Student: The target is an EfeO-type cupredoxin-like domain-containing protein from Alphaproteobacteria.

Target sequence: MPLSRRQFLLAASIAPFSAGLATSANATTTHEVSIEGFAFSPASLSIAAGDTVTFTNNDAAPHTATAQSAGLDTGTLNSGDSESLTFNTPGTFAYRCRFHPAMRGTVTVT

Starting nanobody, numbered sequentially along the chain: QVQLQESGGGLVQAGGSLRLSCTTSGRLSDNYYVSWFRQAPGEEREFVGAIRLSSGRTDYADSVKGRFTISRDNAKNTFYLQMNSLKTEDTAVYYCAATNDFLYSRADRYKYWGQGTQVTVSS

Here is the predicted structure of the unmutated complex.
């Protein structure tokens, strides 16, 4: 009988608690922001440092998510386009659409 | 792990041109930036420019705008820095680097660096 029972016991031995150390290497999340109706949804997003935000334009009109002074910019998203930005630095990043400045959102990174 | 290797540095007279190359081990994800930094003796590393892999959009430090151009050859995992109208103050070791952080102009956001290539601009 190959190792399968012993492997189950070793797996149940909580030795993978040291594999919990592996979780420290890649515990990041991708968050979604939808652009529709000339608005960002959610308009306020809280994420952890190291997380990624994917912006998807579900409008027919082109949009961006841009914070010029912070260097945050998806570039132009045409209808159906997506772009991802990774946030490694804690802070609050207020952004808007360059074409439609009343469209505003915020990513808070802790 | 991503490995980066610069090449193409050398000695050039002021007003001249030089093209640097940066090859990467394998293909970087589209959410990355590949950037060039430079370091003169006794100085900190200075941002030169970046290219966003998803879009090809580029950005440059004010000191090099209009003179330097970044481009990509996807078939070879190669990125170029074309340097025109070189000045003596462009003398430095040039590094390519890669990050997925949107703060691409900050050197402390980069984990993957090449070994550097020397560019010397003589008058």
């Amino acid at each position: 009988m190959p190792l399968s029972r012993r492997q189950f016991l070793l797996a149940a031995s909580i030795a993978p608690f040291s594999a919990g150390l592996a979780t420290s290497a890649n515990a990041t999340t991708t968050h979604e922001v939808s652009i529709e109706g000339f608005a960002f949804s959610p308009a306020s997003l809280s994420i952890a440092a190291g997380d990624t935000v994917t912006f998807t334009n579900n409008d027919a009109a082109p949009h961006t998510a841009t914070a010029q002074s912070a260097g945050l910019d998806t570039g132009t998203l045409n209808s159906g386009d997506s772009e991802s930005l990774t946030f490694n630095t804690p802070g609050t990043f207020a952004y808007r659409c360059r074409f439609h400045p009343a469209m505003r959102g915020t990513v808070t990174v802790t | 792990q991503v490995q980066l290797q610069e090449s193409g540095g050398g000695l050039v007279q002021a007003g001249g041109s030089l093209r640097l190359s940066c090859t990467t081990s394998g293909r970087l994800s589209d959410n990355y930036y590949v950037s060039w930094f430079r370091q003169a003796p006794g100085e900190e590393r200075e941002f030169v420019g970046a290219i966003r892999l998803s879009s090809g959009r580029t950005d440059y430090a004010d000191s090099v705008k209009g003179r330097f151009t970044i481009s990509r050859d996807n078939a070879k995992n190669t990125f170029y820095l074309q340097m025109n109208s070189l000045k003596t103050e462009d003398t430095a070791v040039y590094y390519c680097a890669a990050t997925n952080d949107f703060l691409y102009s900050r050197a402390d956001r980069y984990k993957y660096w090449g070994q550097g290539t020397q560019v010397t601009v003589s008058s």

Tutor: All structures and outcomes here are computational predictions, not measurements.

Student: What does N100->Q + F102->L + L103->V do in the binder's CDR3?

Tutor: Predicted affinity is far lower. Originally, binder F102 nestles against target G71, L72, L85, F87 and F93, and its backbone hydrogen-bonds to that of target T86. Binder N100 and L103 rest on target T86 and T89, respectively. The variant has no reliable placement. Leucine may fill the hydrophobic patch poorly, but the swaps cannot be judged separately.

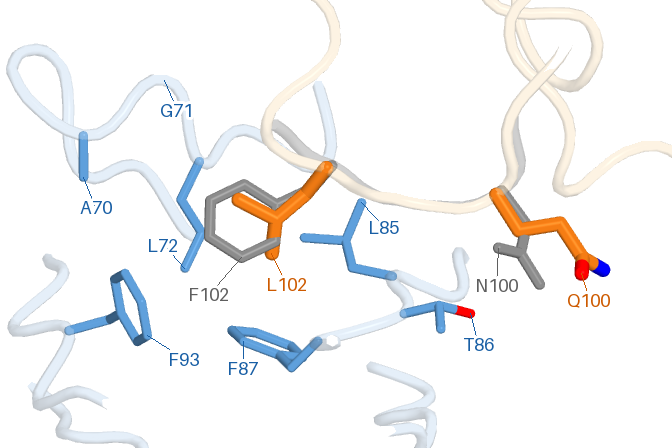
F102->L + N100->Q overlaid on the earlier pose near target L85, T86 and F87, with old side chains gray, new ones orange and target residues blue. These views use one predicted model apiece and draw its polar contacts as dashes; the description keeps to bonds found in a majority of the models.

Student: Back on the starting design, what about R57->Y in CDR2?

Tutor: That is a large predicted loss. Binder R57 forms a salt bridge with target D73 and hydrogen-bonds to its backbone, whereas tyrosine leaves the docking uncertain. A neutral ring probably cannot replace a positive charge beside this acidic surface.

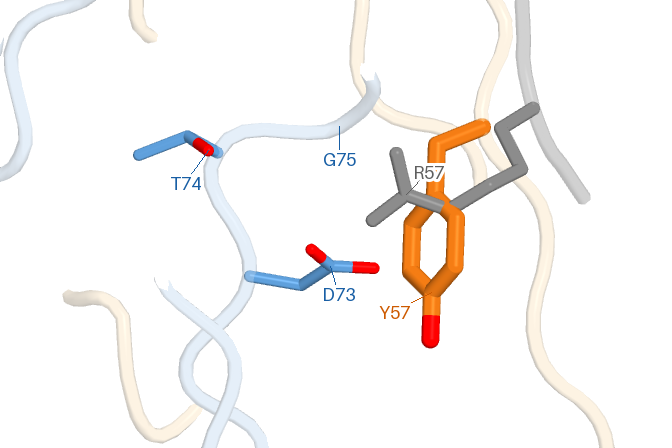
R57->Y beside target D73, T74 and G75.

Student: And S54->Q + S105->R + D108->E?

Tutor: It ranks better and becomes the best design so far. Binder S54 hydrogen-bonds to target E83, while the longer Q54 bonds to target S84. Binder N100 also gains a hydrogen bond to target N88. Binder positions 105 and 108 have no stable target contact before or after, though any of the swaps could contribute.

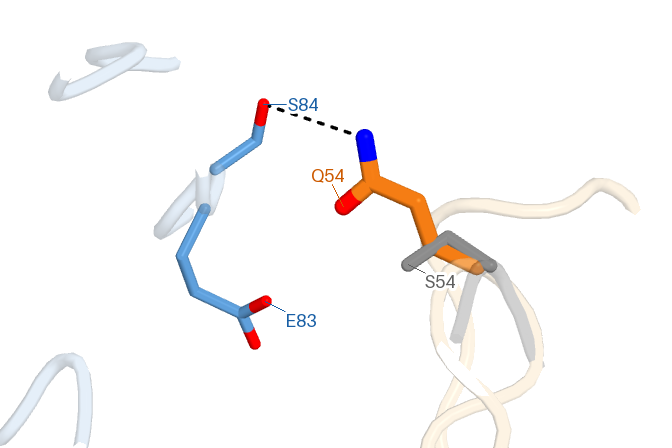
S54->Q near target E83 and S84, with the old binder overlaid on the new pose.

Student: With those carried forward, what does N31->T do in CDR1?

Tutor: Predicted affinity is essentially unchanged, and the swap is not kept. Binder N31 grazes target T86, and threonine only brushes target T52 and T86. Both small polar residues seem peripheral.

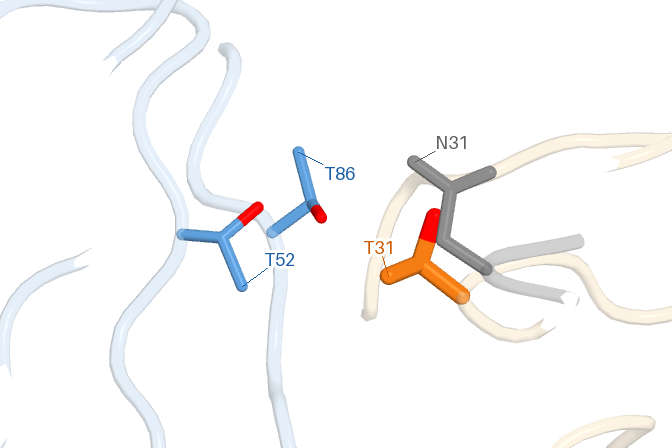
N31->T near target T52 and T86.

Student: How does Y33->V + N100->F + F102->I fare?

Tutor: It ranks far worse. Beforehand, binder Y33 skims target E83 and L85, binder N100 contacts target T86 and N88, and binder F102 occupies the hydrophobic patch. Afterward, no convincing complex emerges. Losing the amide at 100 or the flat ring at 102 could be responsible.

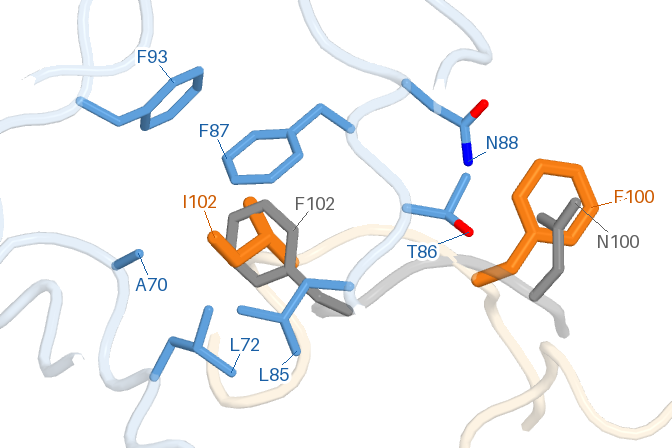
F102->I + N100->F among target L85, T86, F87, N88 and F93.

Student: What about Y33->V alone?

Tutor: Predicted affinity increases, making this the best design so far. Valine gives up tyrosine's faint contacts with target E83 and L85. Meanwhile, binder R52 moves its hydrogen bond from the backbone of target S84 to that of D73, and settles against target T74 and E83. The smaller neighbor may give the arginine room. This also implicates the CDR3 swaps in the previous loss.

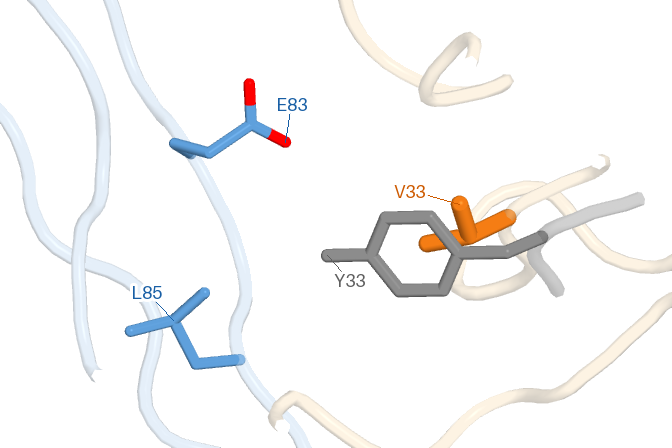
Y33->V beside target E83 and L85.

Student: Keeping V33, what happens with R52->H?

Tutor: The swap is predicted to be very harmful. Histidine touches and hydrogen-bonds to target E83, but lacks arginine's contacts with target D73 and T74. Binder R57 trades a backbone partner, target S82 for T74, and binder N31 gains a hydrogen bond to target T52. These apparently cannot offset a shorter, mostly neutral side chain.

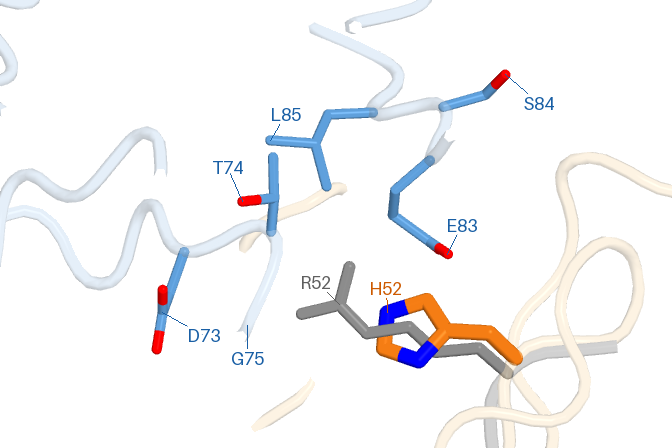
R52->H near target D73, T74 and E83.

Student: And R52->K + S55->T + D101->T?

Tutor: Predicted affinity decreases sharply. In the best design so far, binder R52 hydrogen-bonds to target D73's backbone, binder S55 to target E83, and binder D101 to target N88. The variant cannot be placed with confidence. Lysine keeps the charge without arginine's broad hydrogen-bonding tip, which may matter, but either threonine could also contribute.

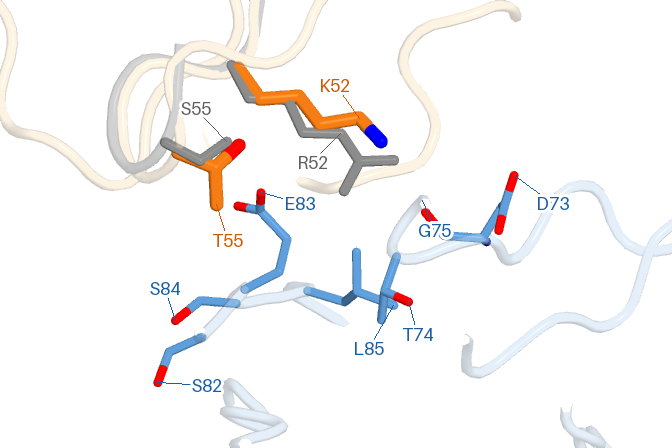
R52->K + S55->T overlaid on the earlier pose near target D73, T74 and E83.

Student: What does R57->F do?

Tutor: It ranks worse. By now, binder R57 forms salt bridges with target D81 and E83 and hydrogen-bonds to the backbones of target T76 and S82. Phenylalanine simply leans on target G75. Other contacts shift, with binder Q54 gaining target S82 and E83 while binder N100 loses its bond to target N88. As with tyrosine, a ring seems a poor substitute for the charge.

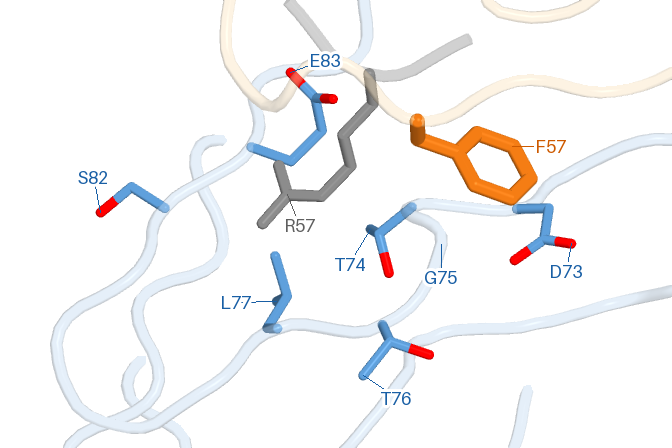
R57->F near target G75, T76, S82 and E83.

Student: How about R52->L + Q54->S + D101->N?

Tutor: This gives a large predicted loss. The replaced binder residues hydrogen-bond to target D73, S84 and N88, respectively, and the variant has no dependable pose. Leucine's side chain cannot hydrogen-bond, so it is a plausible culprit, though its effect is not isolated.

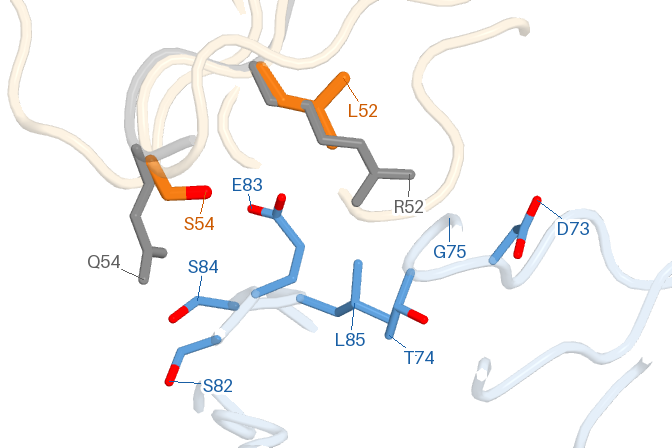
R52->L + Q54->S overlaid on the earlier pose near target D73, E83 and S84.

Student: What happens with F102->G?

Tutor: Predicted affinity is much lower. Glycine removes the ring lying against target G71, L72, L85, F87 and F93, and the binder no longer finds a clear position. This single swap suggests that covering the hydrophobic patch is central, although glycine may also loosen the loop.

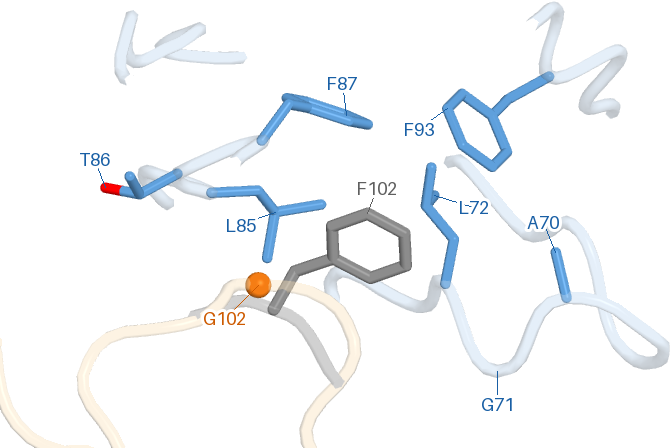
F102->G among target G71, L72, L85, F87 and F93.

Student: And S55->N?

Tutor: That variant ranks far worse. Asparagine hydrogen-bonds to target E83 just as serine does, but binder R52 loses target D73 and T74, and binder R57 loses its bond to target S82's backbone. The extra bulk may disturb the neighboring arginines even while the local bond survives.

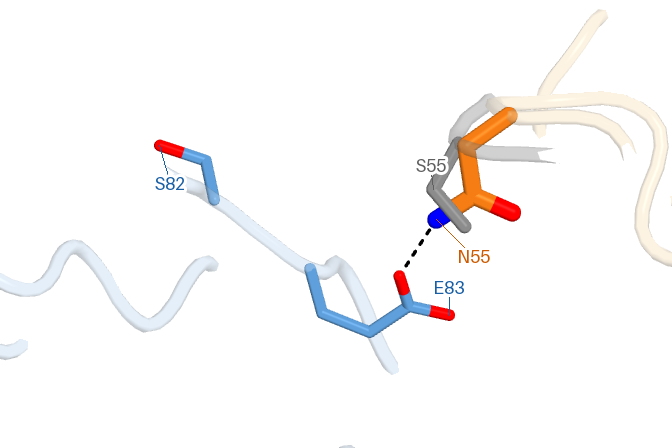
S55->N beside target S82 and E83.

Student: What does R52->M do?

Tutor: It is predicted to be strongly harmful. Methionine still lies against target E83, but loses target T74 and the hydrogen bond to D73's backbone. Binder R57 shifts toward those vacated residues, abandoning target T76, D81 and S82. Length alone seems insufficient without arginine's charged, hydrogen-donating tip.

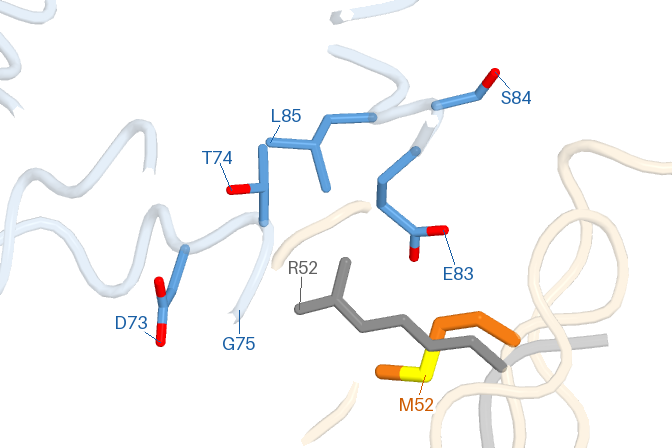
R52->M near target D73, T74 and E83.

Student: How does F102->P fare?

Tutor: Predicted affinity decreases steeply, and no trustworthy pose remains. Proline lacks both the aromatic ring that covers the hydrophobic patch and a backbone NH, so it may also disrupt the backbone pairing with target T86.

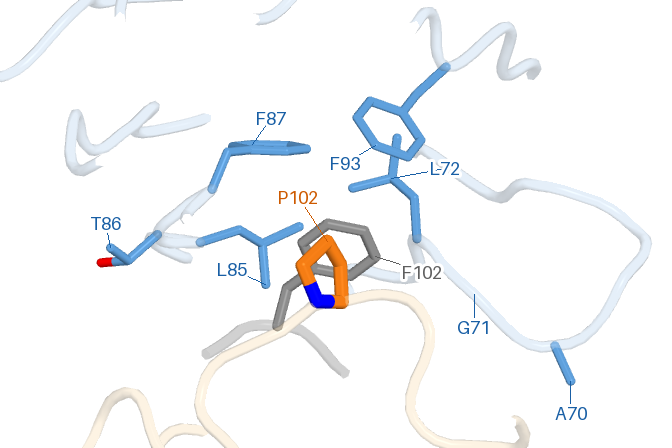
F102->P near target L85, T86, F87 and F93.

Student: What about L103->A?

Tutor: It is predicted to be helpful and joins the best design so far. Binder L103 by now rests on target G71, while alanine only grazes target A70 and G71. Binder R106 gains a hydrogen bond to target S69's backbone, and binder R109 loses its bond to target T89. Trimming the leucine may let the loop settle more comfortably.

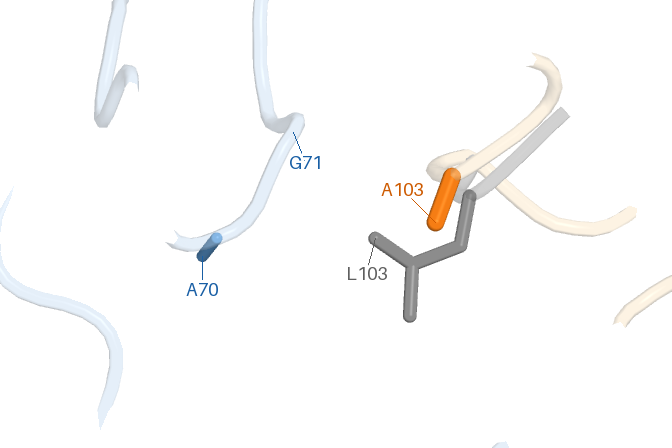
L103->A beside target A70 and G71.

Student: With A103 in place, what does R106->Y do?

Tutor: It is predicted to be harmless but brings no gain, so R106 stays. Arginine's hydrogen bond to target S69's backbone gives way to tyrosine lying against target G71, apparently an even trade.

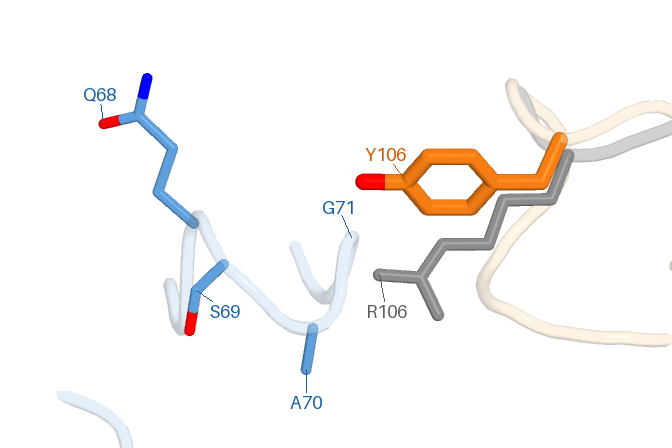
R106->Y near target S69, A70 and G71.

Student: And N100->S?

Tutor: Predicted affinity is lower. Binder N100 hydrogen-bonds to target N88, whereas serine makes only glancing contact with target T86 and N88. It is probably too short to keep the bond.

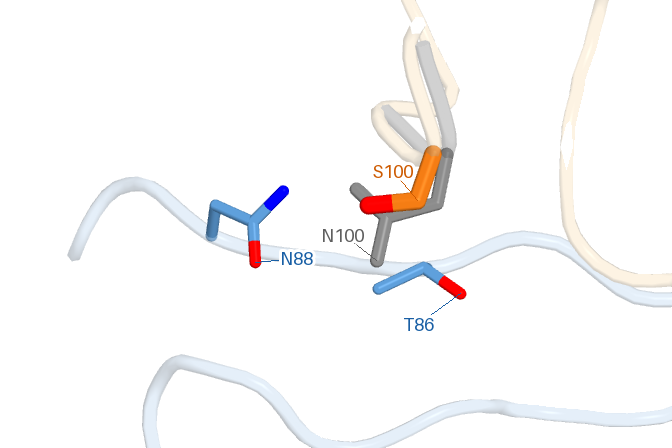
N100->S beside target T86 and N88.

Student: Which design is best overall?

Tutor: The one carrying Y33->V + S54->Q + L103->A + S105->R + D108->E, whose predicted affinity is far higher than the starting design's.

Its sequence: QVQLQESGGGLVQAGGSLRLSCTTSGRLSDNYVVSWFRQAPGEEREFVGAIRLQSGRTDYADSVKGRFTISRDNAKNTFYLQMNSLKTEDTAVYYCAATNDFAYRRAERYKYWGQGTQVTVSS

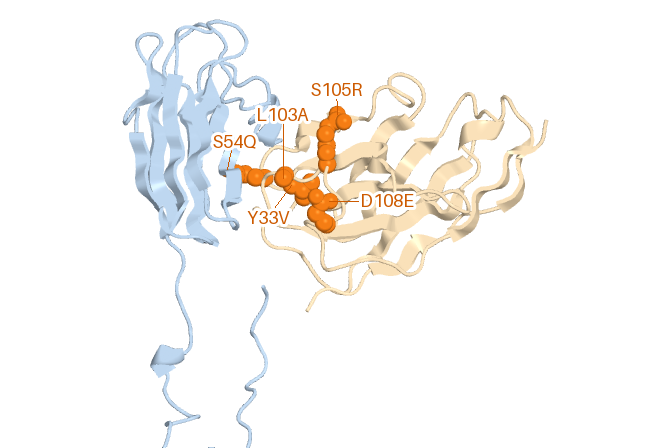
The whole final complex, with the target pale blue, the binder pale orange and side chains that differ from the start as orange spheres.

Student: What does this target want from a binder?

Tutor: The predictions favor a hydrophobic anchor in CDR3 and positive charge in CDR2. Binder F102 supplies an aromatic ring for target G71, L72, L85, F87 and F93, with backbone pairing to target T86. Arginines at binder 52 and 57 suit the acidic surface around target D73, D81 and E83, offering both salt bridges and hydrogen bonds to the backbone.

Around these, the favored design has polar side chains of suitable length: a small serine at binder 55 for target E83, glutamine at 54 for target S84, and binder N100 and D101 for target N88. Smaller residues, valine and alanine, are favored at binder 33 and 103. The predictions argue against replacing either CDR2 arginine, removing the ring at 102, enlarging 55 or shortening 100.